# Designing a nanobody against a T3SS EscN ATPase C-terminal domain-containing protein

The target is a T3SS EscN ATPase C-terminal domain-containing protein from Spirochaetota.

Target sequence: MTGPVTQKAMGILRRLVATYEESEDMINIGAYVKGSNPAIDEAISKRQAIEEFLIQAVEEQSTTVETLRRLGEIAGLSIPSAEIGAYDHGSMAVVLGAGLTSP

Starting nanobody (both chains are numbered sequentially): QVQLQESGGGLVQPGGSLRLSCAASGTISSRYLMGWYRQAPGKERELVASIFSSGHTQYAESVEGRFTISRDNVKNTLYLQMNSLKPEDTAMYYCRDVIRDSWGQGTQVTVSS

Modelled complex:
Amino acid sequence: MTGPVTQKAMGILRRLVATYEESEDMINIGAYVKGSNPAIDEAISKRQAIEEFLIQAVEEQSTTVETLRRLGEIAGLSIPSAEIGAYDHGSMAVVLGAGLTSP
Amino acid sequence: QVQLQESGGGLVQPGGSLRLSCAASGTISSRYLMGWYRQAPGKERELVASIFSSGHTQYAESVEGRFTISRDNVKNTLYLQMNSLKPEDTAMYYCRDVIRDSWGQGTQVTVSS
């Protein structure tokens, strides 16, 4: 069961992903001016951390504690110990959480 | 707006091959995680194969060695090459942008003699 702070953190991650992907063409051709859009700046700055988080989470290379710690760092949130302790499913469930149907 | 359109399904005999395609409305090379899922009648939807932006791939145990996920960054198309097909591979196959939680409408694969 994914806790409310964890769900919020995943929502923030998805927003960062969407922001980068919607702006990618402009960024790639050099048309984006750094500093002109705080949301785009944030998405750019966090791209590497998001990629590393997803690879570890999907490939089961991290414990649930480490996975949620990394997610909290990306999202700028402190995920409560109660959510970590109550969440016994592998890191895949965190990556695929809110917006996913668990079979 | 991300739109995904699957194609390439059909009726095939056991041991045959099919290649599924998933056309994306935008760039797919930088999408963090894309995947193929399937759902047989009366069963839950399951992950078949996934591909990361890095090019790293993963497969369900039931299809490893027989199926290959790939992408064409020029055509913005995700593929699933399915070889040595079995009746148990019969399902509706879906393309998904996993992080964005965007799905295509599916393409039917039927493996029957």
């Amino acid at each position: 069961m994914t806790g409310p702070v964890t769900q919020k953190a995943m929502g923030i991650l998805r927003r960062l992903v969407a922001t980068y992907e919607e702006s990618e063409d402009m960024i790639n051709i050099g048309a984006y001016v750094k500093g002109s859009n705080p949301a785009i700046d944030e998405a750019i700055s966090k791209r590497q951390a998001i990629e590393e988080f997803l690879i570890q989470a999907v490939e089961e290379q991290s414990t649930t504690v480490e996975t949620l710690r990394r997610l909290g760092e990306i999202a700028g949130l402190s995920i409560p110990s109660a959510e970590i302790g109550a969440y016994d499913h592998g890191s895949m469930a965190v990556v695929l959480g809110a917006g996913l149907t668990s079979p | 707006q991300v739109q995904l359109q699957e194609s390439g399904g059909g009726l095939v005999q056991p041991g045959g091959s099919l290649r599924l395609s998933c056309a994306a409305s935008g760039t797919i090379s930088s999408r963090y995680l894309m995947g193929w899922y399937r759902q047989a009648p009366g069963k839950e939807r399951e992950l078949v194969a996934s591909i990361f932006s890095s090019g790293h791939t993963q497969y369900a145990e039931s299809v490893e060695g027989r199926f290959t996920i790939s992408r064409d960054n020029v055509k913005n198309t995700l593929y699933l090459q399915m070889n040595s097909l079995k009746p148990e591979d019969t399902a509706m196959y879906y393309c998904r942008d996993v992080i964005r939680d965007s799905w295509g409408q599916g393409t039917q694969v039927t493996v029957s003699s």

All structures and mutational effects described here are computed, not measured.

## Trial 1: Y32→R and V98→E

Binder Y32, in CDR1, lies against target V17, R47, I50, E51 and L54 and hydrogen-bonds to R47. V98, in CDR3, only grazes target L96. With both replaced by charged residues, predicted affinity decreases sharply, and no reliable binding mode emerges. A charge at position 32 may be poorly accommodated beside three aliphatic side chains, though E98 could also contribute.

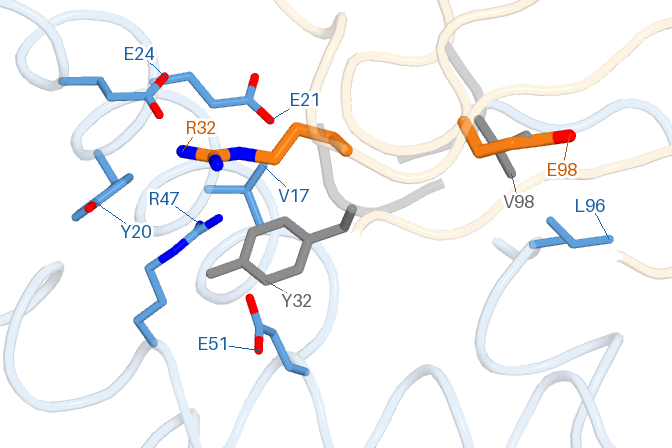
Y32→R and V98→E laid onto the earlier pose near target V17, E21, R47, E51 and L96, with old side chains gray, new ones orange and target residues blue. Here and below, any dashes link polar atoms that lie close in one sampled model; the text counts only contacts that most of the models share.

## Trial 2: Y32→K and S53→N

Lysine replaces the same tyrosine, while asparagine replaces CDR2's S53, which brushes target E51. Predicted affinity again decreases steeply, leaving the nanobody's placement uncertain. Both variants put a cation at position 32, which suggests that nonpolar contact matters more there than a possible ion pair with target E51.

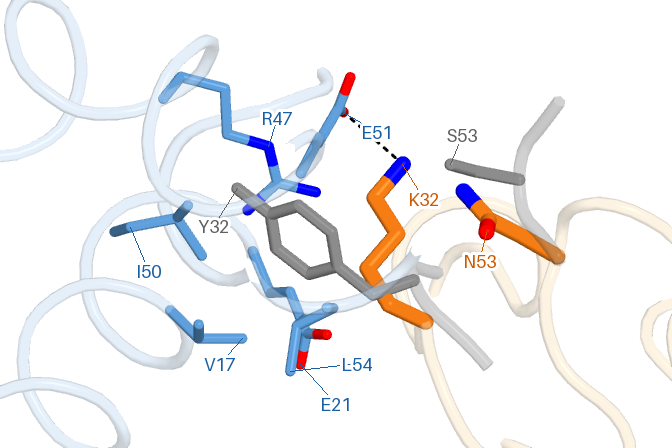
Y32→K and S53→N beside target V17, R47, I50, E51 and L54.

## Trial 3: S30→Y and Q58→L

In CDR1, S30 hydrogen-bonds to target E24 and, through its backbone, to target R47. In CDR2, Q58 rests on target V58. The mutations decrease predicted affinity, and the modelled complex is unreliable. Tyrosine may be too bulky where the loop approaches so closely, but its effect cannot be separated from the leucine's.

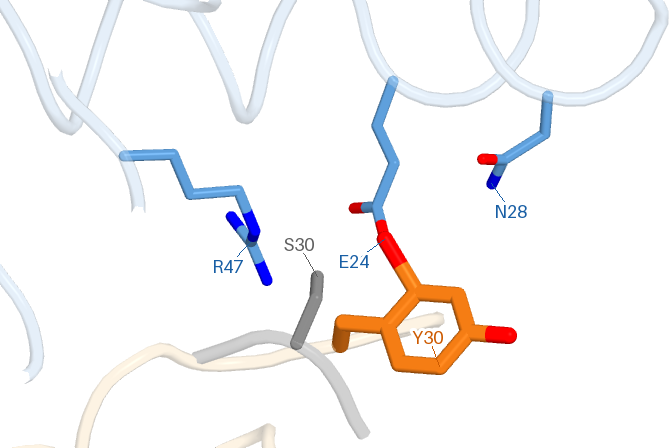
S30→Y beside target E24, N28 and R47.

## Trial 4: V98→I and D101→F

These CDR3 residues are peripheral, with V98 skimming target L96 and D101 skimming target G99. Predicted affinity decreases when both become larger and more hydrophobic. No dependable pose results, and such faint original contacts do not explain the loss.

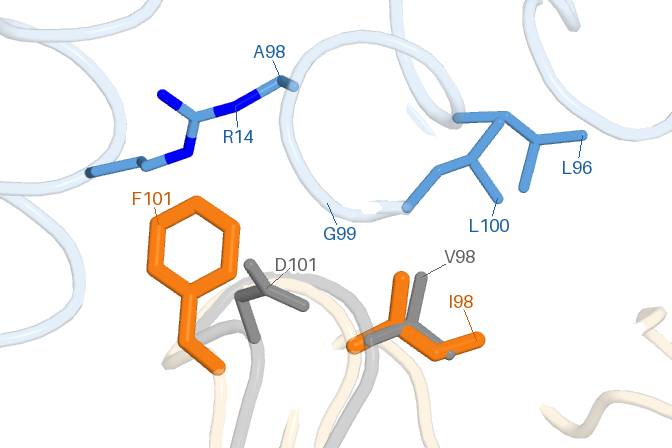
V98→I and D101→F near target R14, L96, G99 and L100.

## Trial 5: S53→Q and R96→Y

Binder S53 has only its glancing contact with target E51, whereas R96, in CDR3, leans on target L100. The pair brings a decrease in predicted affinity, without a well-defined complex. Glutamine might crowd the interface, or arginine might help to shape CDR3; neither cause is established.

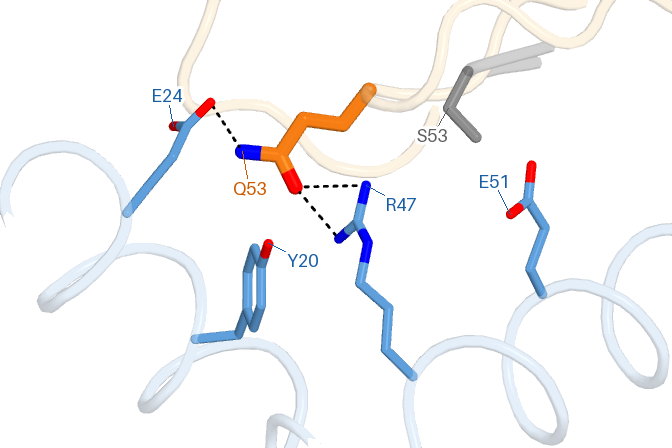
S53→Q near target Y20, E24, R47 and E51.

## Trial 6: F52→L and D101→H

F52, in CDR2, covers target L54, I55 and V58, while D101 sits at the margin near target G99. Predicted affinity decreases greatly, and the binding mode becomes uncertain. Leucine remains hydrophobic but may lack the breadth of a ring to span this helical surface. The histidine may share responsibility.

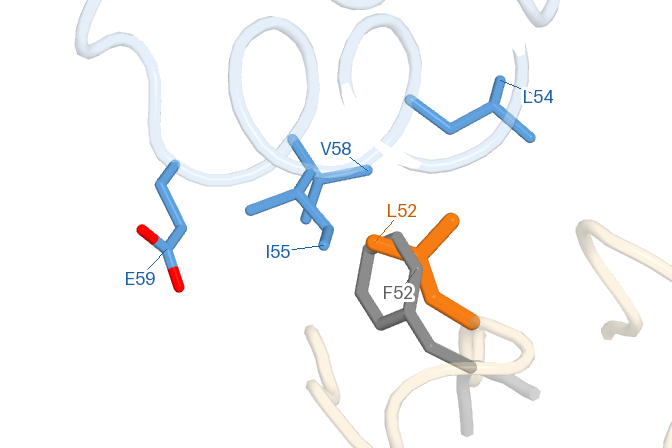
F52→L beside target L54, I55, V58 and E59.

## Trial 7: S30→A and Y32→I

The starting design is still the parent sequence. These mutations remove the hydroxyl of S30, bonded to target E24, and the ring of Y32, seated among target V17, R47, I50, E51 and L54. Predicted affinity increases, and both are carried forward.

I32 retains all five neighbours, losing the hydrogen bond to target R47 but gaining a backbone bond to target E21. A30 nestles against target E21 and E24 and keeps its backbone bond to R47. Binder H56 and I99 also gain packing against target I55 and R14, respectively. Compact nonpolar side chains plausibly let CDR1 settle more snugly.

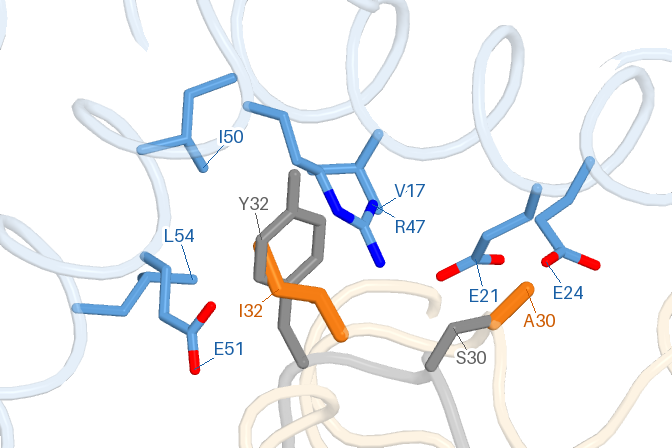
S30→A and Y32→I among target V17, E21, E24, R47, I50, E51 and L54.

## Trial 8: T57→H and R100→W

T57, in CDR2, makes no persistent contact. R100, in CDR3, touches target A18 and forms salt bridges with target E21 and E22. Together the mutations increase predicted affinity and enter the parent sequence.

W100 lies against target R14 and A18 and hydrogen-bonds to E21, while binder R31 takes up a salt bridge to that glutamate. H57 stays clear of the target. The added packing and replacement ion pair may outweigh the losses, which include backbone bonds from binder I32 and S54 and the contact of I99 with target V17.

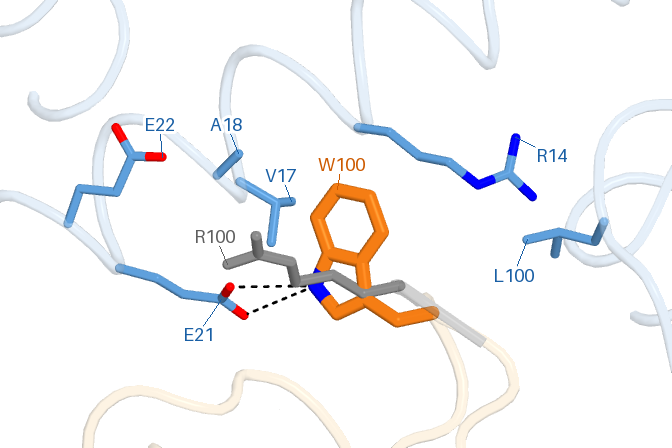
R100→W beside target R14, A18, E21 and E22.

## Trial 9: S50→W and F52→Y

In CDR2, S50 scarcely reaches target V58, and F52 now rests on target E51, L54 and I55. Enlarging both gives an increase in predicted affinity, and the variant becomes the parent sequence.

W50 spreads over target V58 and E59. Y52 preserves the ring's contacts and adds a hydrogen bond to E59. Binder S54 recovers its backbone bond to target E51, and Q58 moves from target V58 to E59. The two aromatics appear suited to a nonpolar patch with an acidic rim.

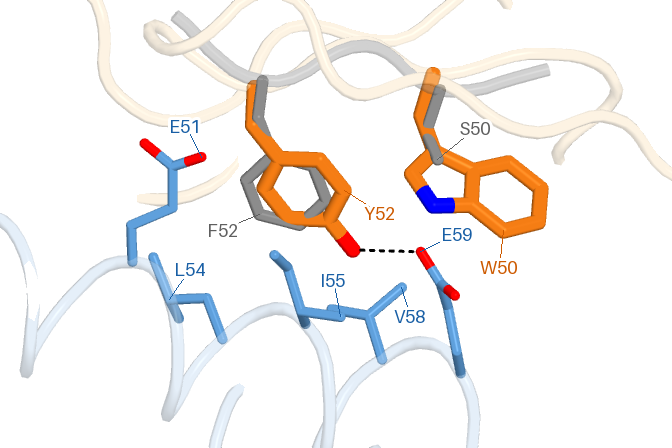
S50→W and F52→Y beside target E51, L54, I55, V58 and E59.

## Trial 10: A30→S and Y52→F

Two starting residues return, replacing A30, which adjoins target E21, E24 and R47, and Y52, whose hydroxyl bonds to target E59. Predicted affinity decreases. S30 adds a backbone bond to E24, but F52 cannot bond to E59, and binder S54 loses its backbone bond to target E51. Weaker anchoring of CDR2 is a likely cause.

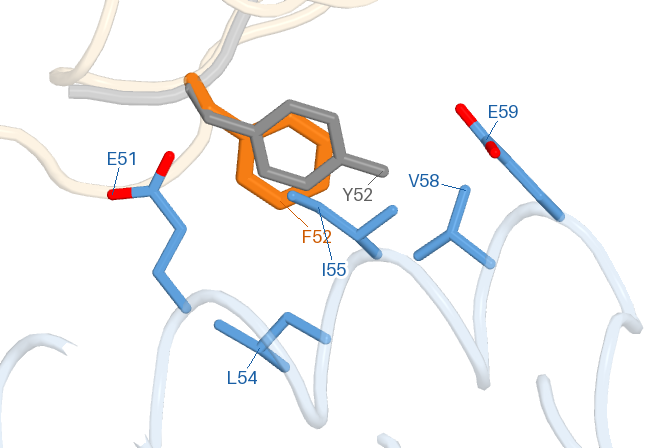
Y52→F beside target E51, L54, I55, V58 and E59.

## Trial 11: Y52→S and S54→N

Y52 spans target E51, L54, I55 and E59, and nearby S54 bonds to E51 through both backbone and side chain. The result is a large decrease in predicted affinity. The nanobody shifts, with S52 retaining only target I55 and N54 hardly reaching the surface. Binder H56 also loses its hold on target I55 and E59, suggesting that these CDR2 contacts support one another.

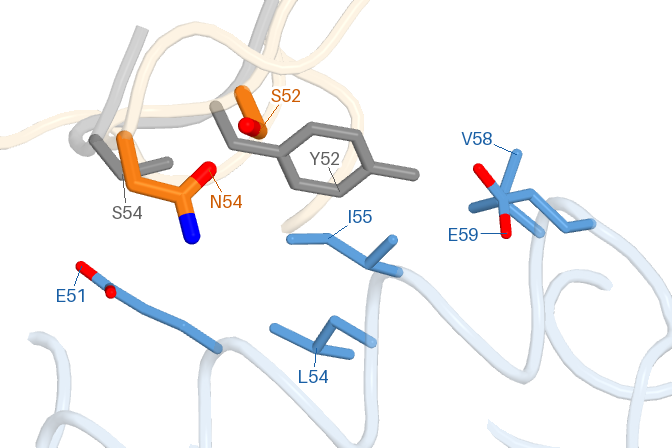
Y52→S and S54→N near target E51, L54, I55 and E59.

## Trial 12: S54→G and R96→Q

Glycine removes the S54 hydroxyl that bonds to target E51, and glutamine replaces R96, now only lightly touching target L96 and L100. Predicted affinity decreases markedly. In the altered pose neither new residue keeps a stable contact, Y52 loses its bond to target E59, and A30 parts from target E24 and R47. Losing the serine anchor is the more direct explanation, although R96 may have a structural role.

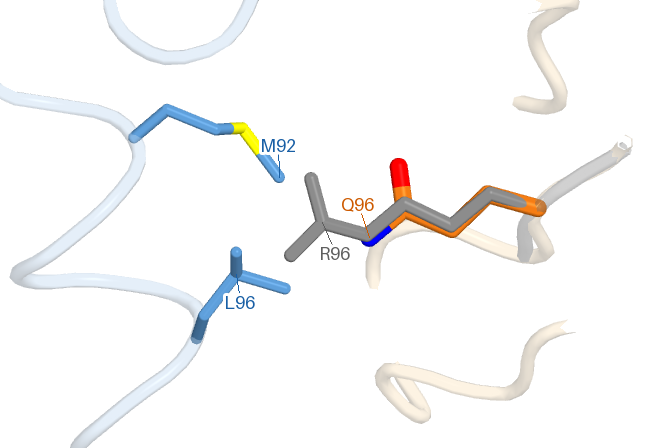
R96→Q near target M92 and L96, with the old binder laid onto the new pose.

## Trial 13: Y52→L and D101→L

Leucines replace Y52, with its ring packing and bond to target E59, and D101, which now has no lasting contact. Predicted affinity decreases substantially. L101 reaches target L96, G97 and L100, but L52 keeps only target E51, and the reoriented binder loses A30's contacts with target E24 and R47. New peripheral packing apparently cannot compensate for disruption of the central site.

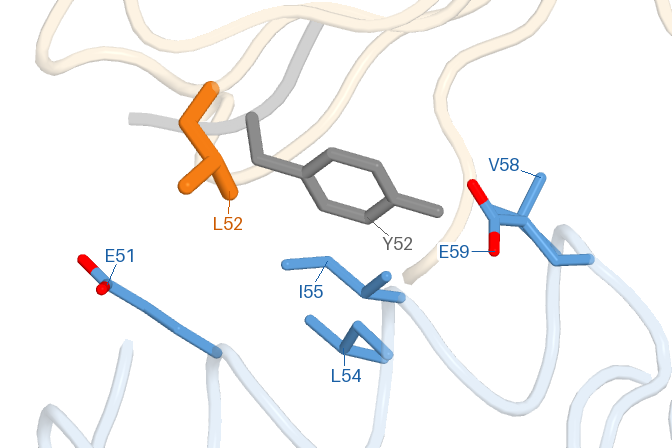
Y52→L beside target E51, L54, I55, V58 and E59.

## Trial 14: S54→T and D101→H

Threonine adds a methyl group to S54, the partner of target E51, while histidine replaces the non-contacting D101. A steep decrease in predicted affinity follows, with no trustworthy pose. Since threonine keeps a hydroxyl, position 54 may demand serine's size as well as its chemistry. However, D101→H also appears in trial 6 and could itself be harmful.

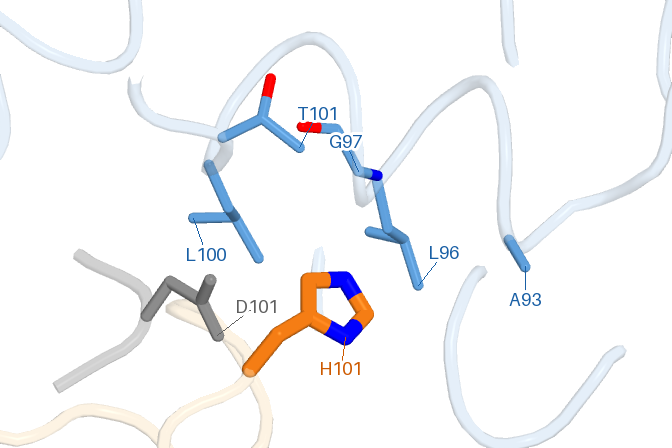
D101→H near target A93, L96, G97, L100 and T101.

## Trial 15: S54→A and D101→Y

Here S54 gives up the hydroxyl directed at target E51, and D101, still without a partner, becomes aromatic. Predicted affinity decreases strongly. The binder repositions, A54 makes no steady contact, and Y101 merely brushes target L100. Hydrogen bonds from H56 to target E59 and from W100 to target E21 disappear. This again points to S54 as an anchor, without excluding a role for D101 in loop shape.

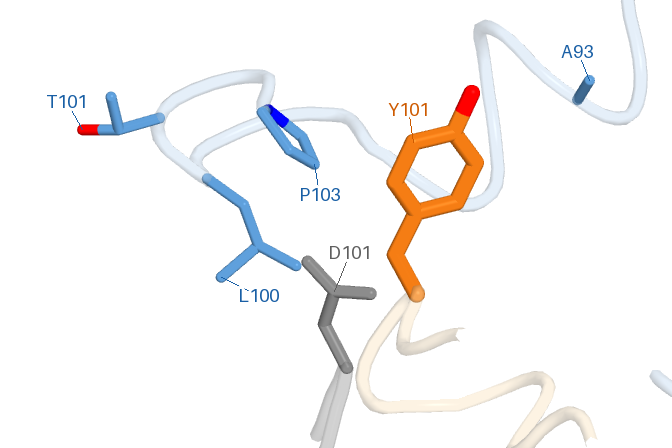
D101→Y near target A93, L100, T101 and P103.

## Trial 16: Y52→F and H57→T

Y52 loses the hydroxyl that reaches target E59, and H57, which lacks a regular contact, reverts to threonine. The pair decreases predicted affinity. F52 keeps its packing and adds target V58, but the hydrogen bond is gone, and W50 exchanges target E59 for M92. T57 remains off the interface. Together with trial 10, this supports a role for the tyrosine hydroxyl, though neither trial isolates it.

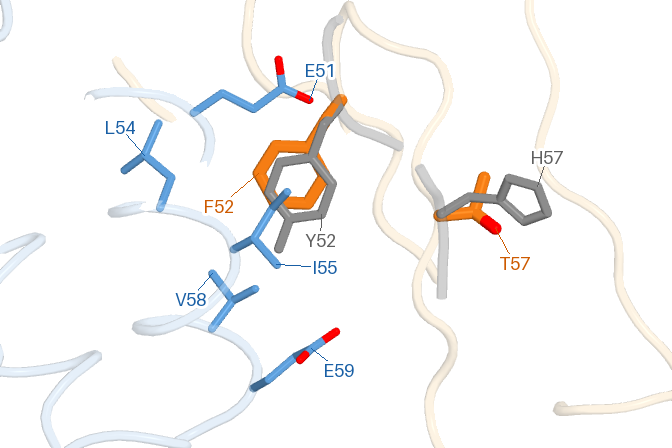
Y52→F and H57→T with target E51, L54, I55, V58 and E59.

## Trial 17: T27→Y, S29→R and W100→K

In CDR1, T27 just reaches target E24 and D25, and S29 grazes E24. In CDR3, W100 packs against target R14 and A18 and bonds to E21. Predicted affinity increases, and all three mutations join the parent sequence.

Y27 rests on target D25, R29 forms a salt bridge with E24, and K100 forms another with E21. Binder I99 regains target V17, although S53 loses a hydrogen bond to target R47. Charge complementarity along this acidic stretch plausibly repays the lost tryptophan packing, but no single mutation can be credited.

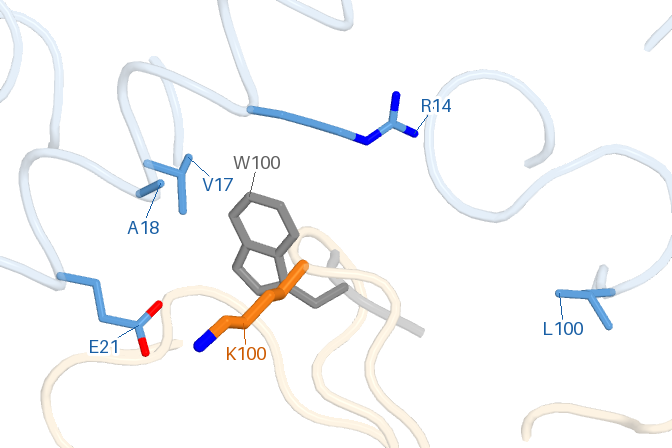
W100→K beside target R14, V17, A18 and E21.

## Trial 18: I32→S and Q58→H

I32 occupies the site formed by target V17, R47, I50, E51 and L54, while Q58 lies against target E59. Predicted affinity decreases sharply. H58 touches target V58 and hydrogen-bonds to E60, but S32 has no sustained contact, and the displaced binder loses the salt bridge from R29 to target E24. Serine is probably too small and polar to fill isoleucine's place.

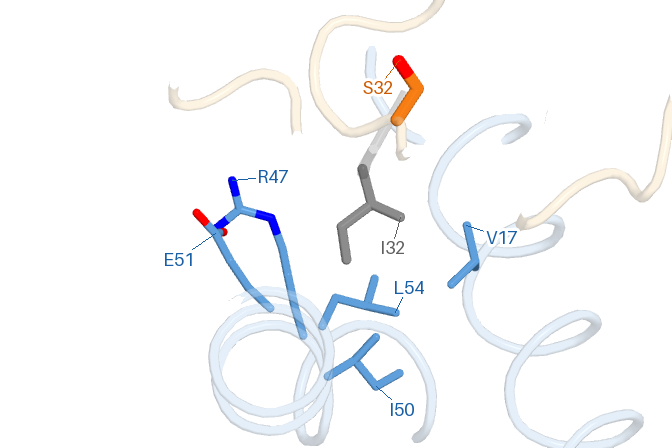
I32→S beside target V17, R47, I50, E51 and L54.

## The resulting design

The best design comes from trial 17 and carries T27→Y, S29→R, S30→A, Y32→I, S50→W, F52→Y, T57→H and R100→K. Its predicted affinity is far higher than that of the starting nanobody, and its interface is modelled with confidence.

Final sequence: QVQLQESGGGLVQPGGSLRLSCAASGYIRARILMGWYRQAPGKERELVAWIYSSGHHQYAESVEGRFTISRDNVKNTLYLQMNSLKPEDTAMYYCRDVIKDSWGQGTQVTVSS

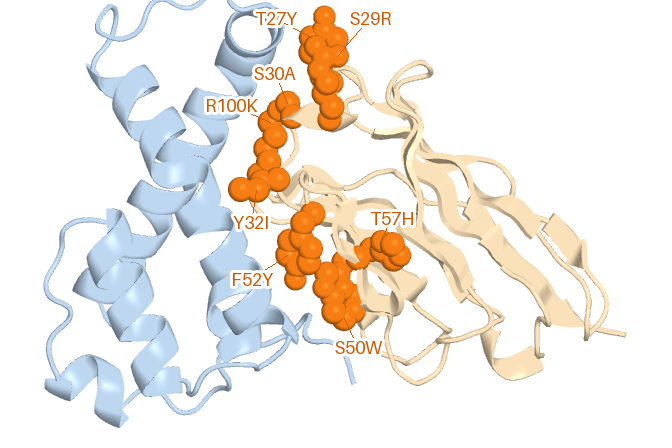
The final complex, with the target pale blue, the binder pale orange and side chains that differ from the start as orange spheres.

## What the predictions favor against this target

The predictions favor nonpolar packing on the target's helices, surrounded by partners for its glutamates. Because mutations are always combined, individual preferences remain inferences.

At the centre, binder position 32 suits a hydrophobic residue such as isoleucine against target V17, I50 and L54. I99 shares this surface and makes a backbone bond to target R14. In CDR2, the favored arrangement places tryptophan at 50 over target V58, tyrosine at 52 across L54 and I55, and serine at 54 beside E51. Binder Y52 and H56 both hydrogen-bond to target E59.

Along the acidic edge, binder R29 pairs with target E24, and R31 and K100 pair with target E21, although tryptophan is also accommodated at 100. Binder Y27 covers target D25, and a small residue at 30 appears to keep the backbone within bonding reach of target R47.

The predictions argue against charged or small polar residues at binder position 32, bulk at 30, loss of the aromatic ring at 52 and replacement of S54. Changes to R96, V98 and D101 also warrant caution: despite their limited contacts, every variant altering one has lower predicted affinity.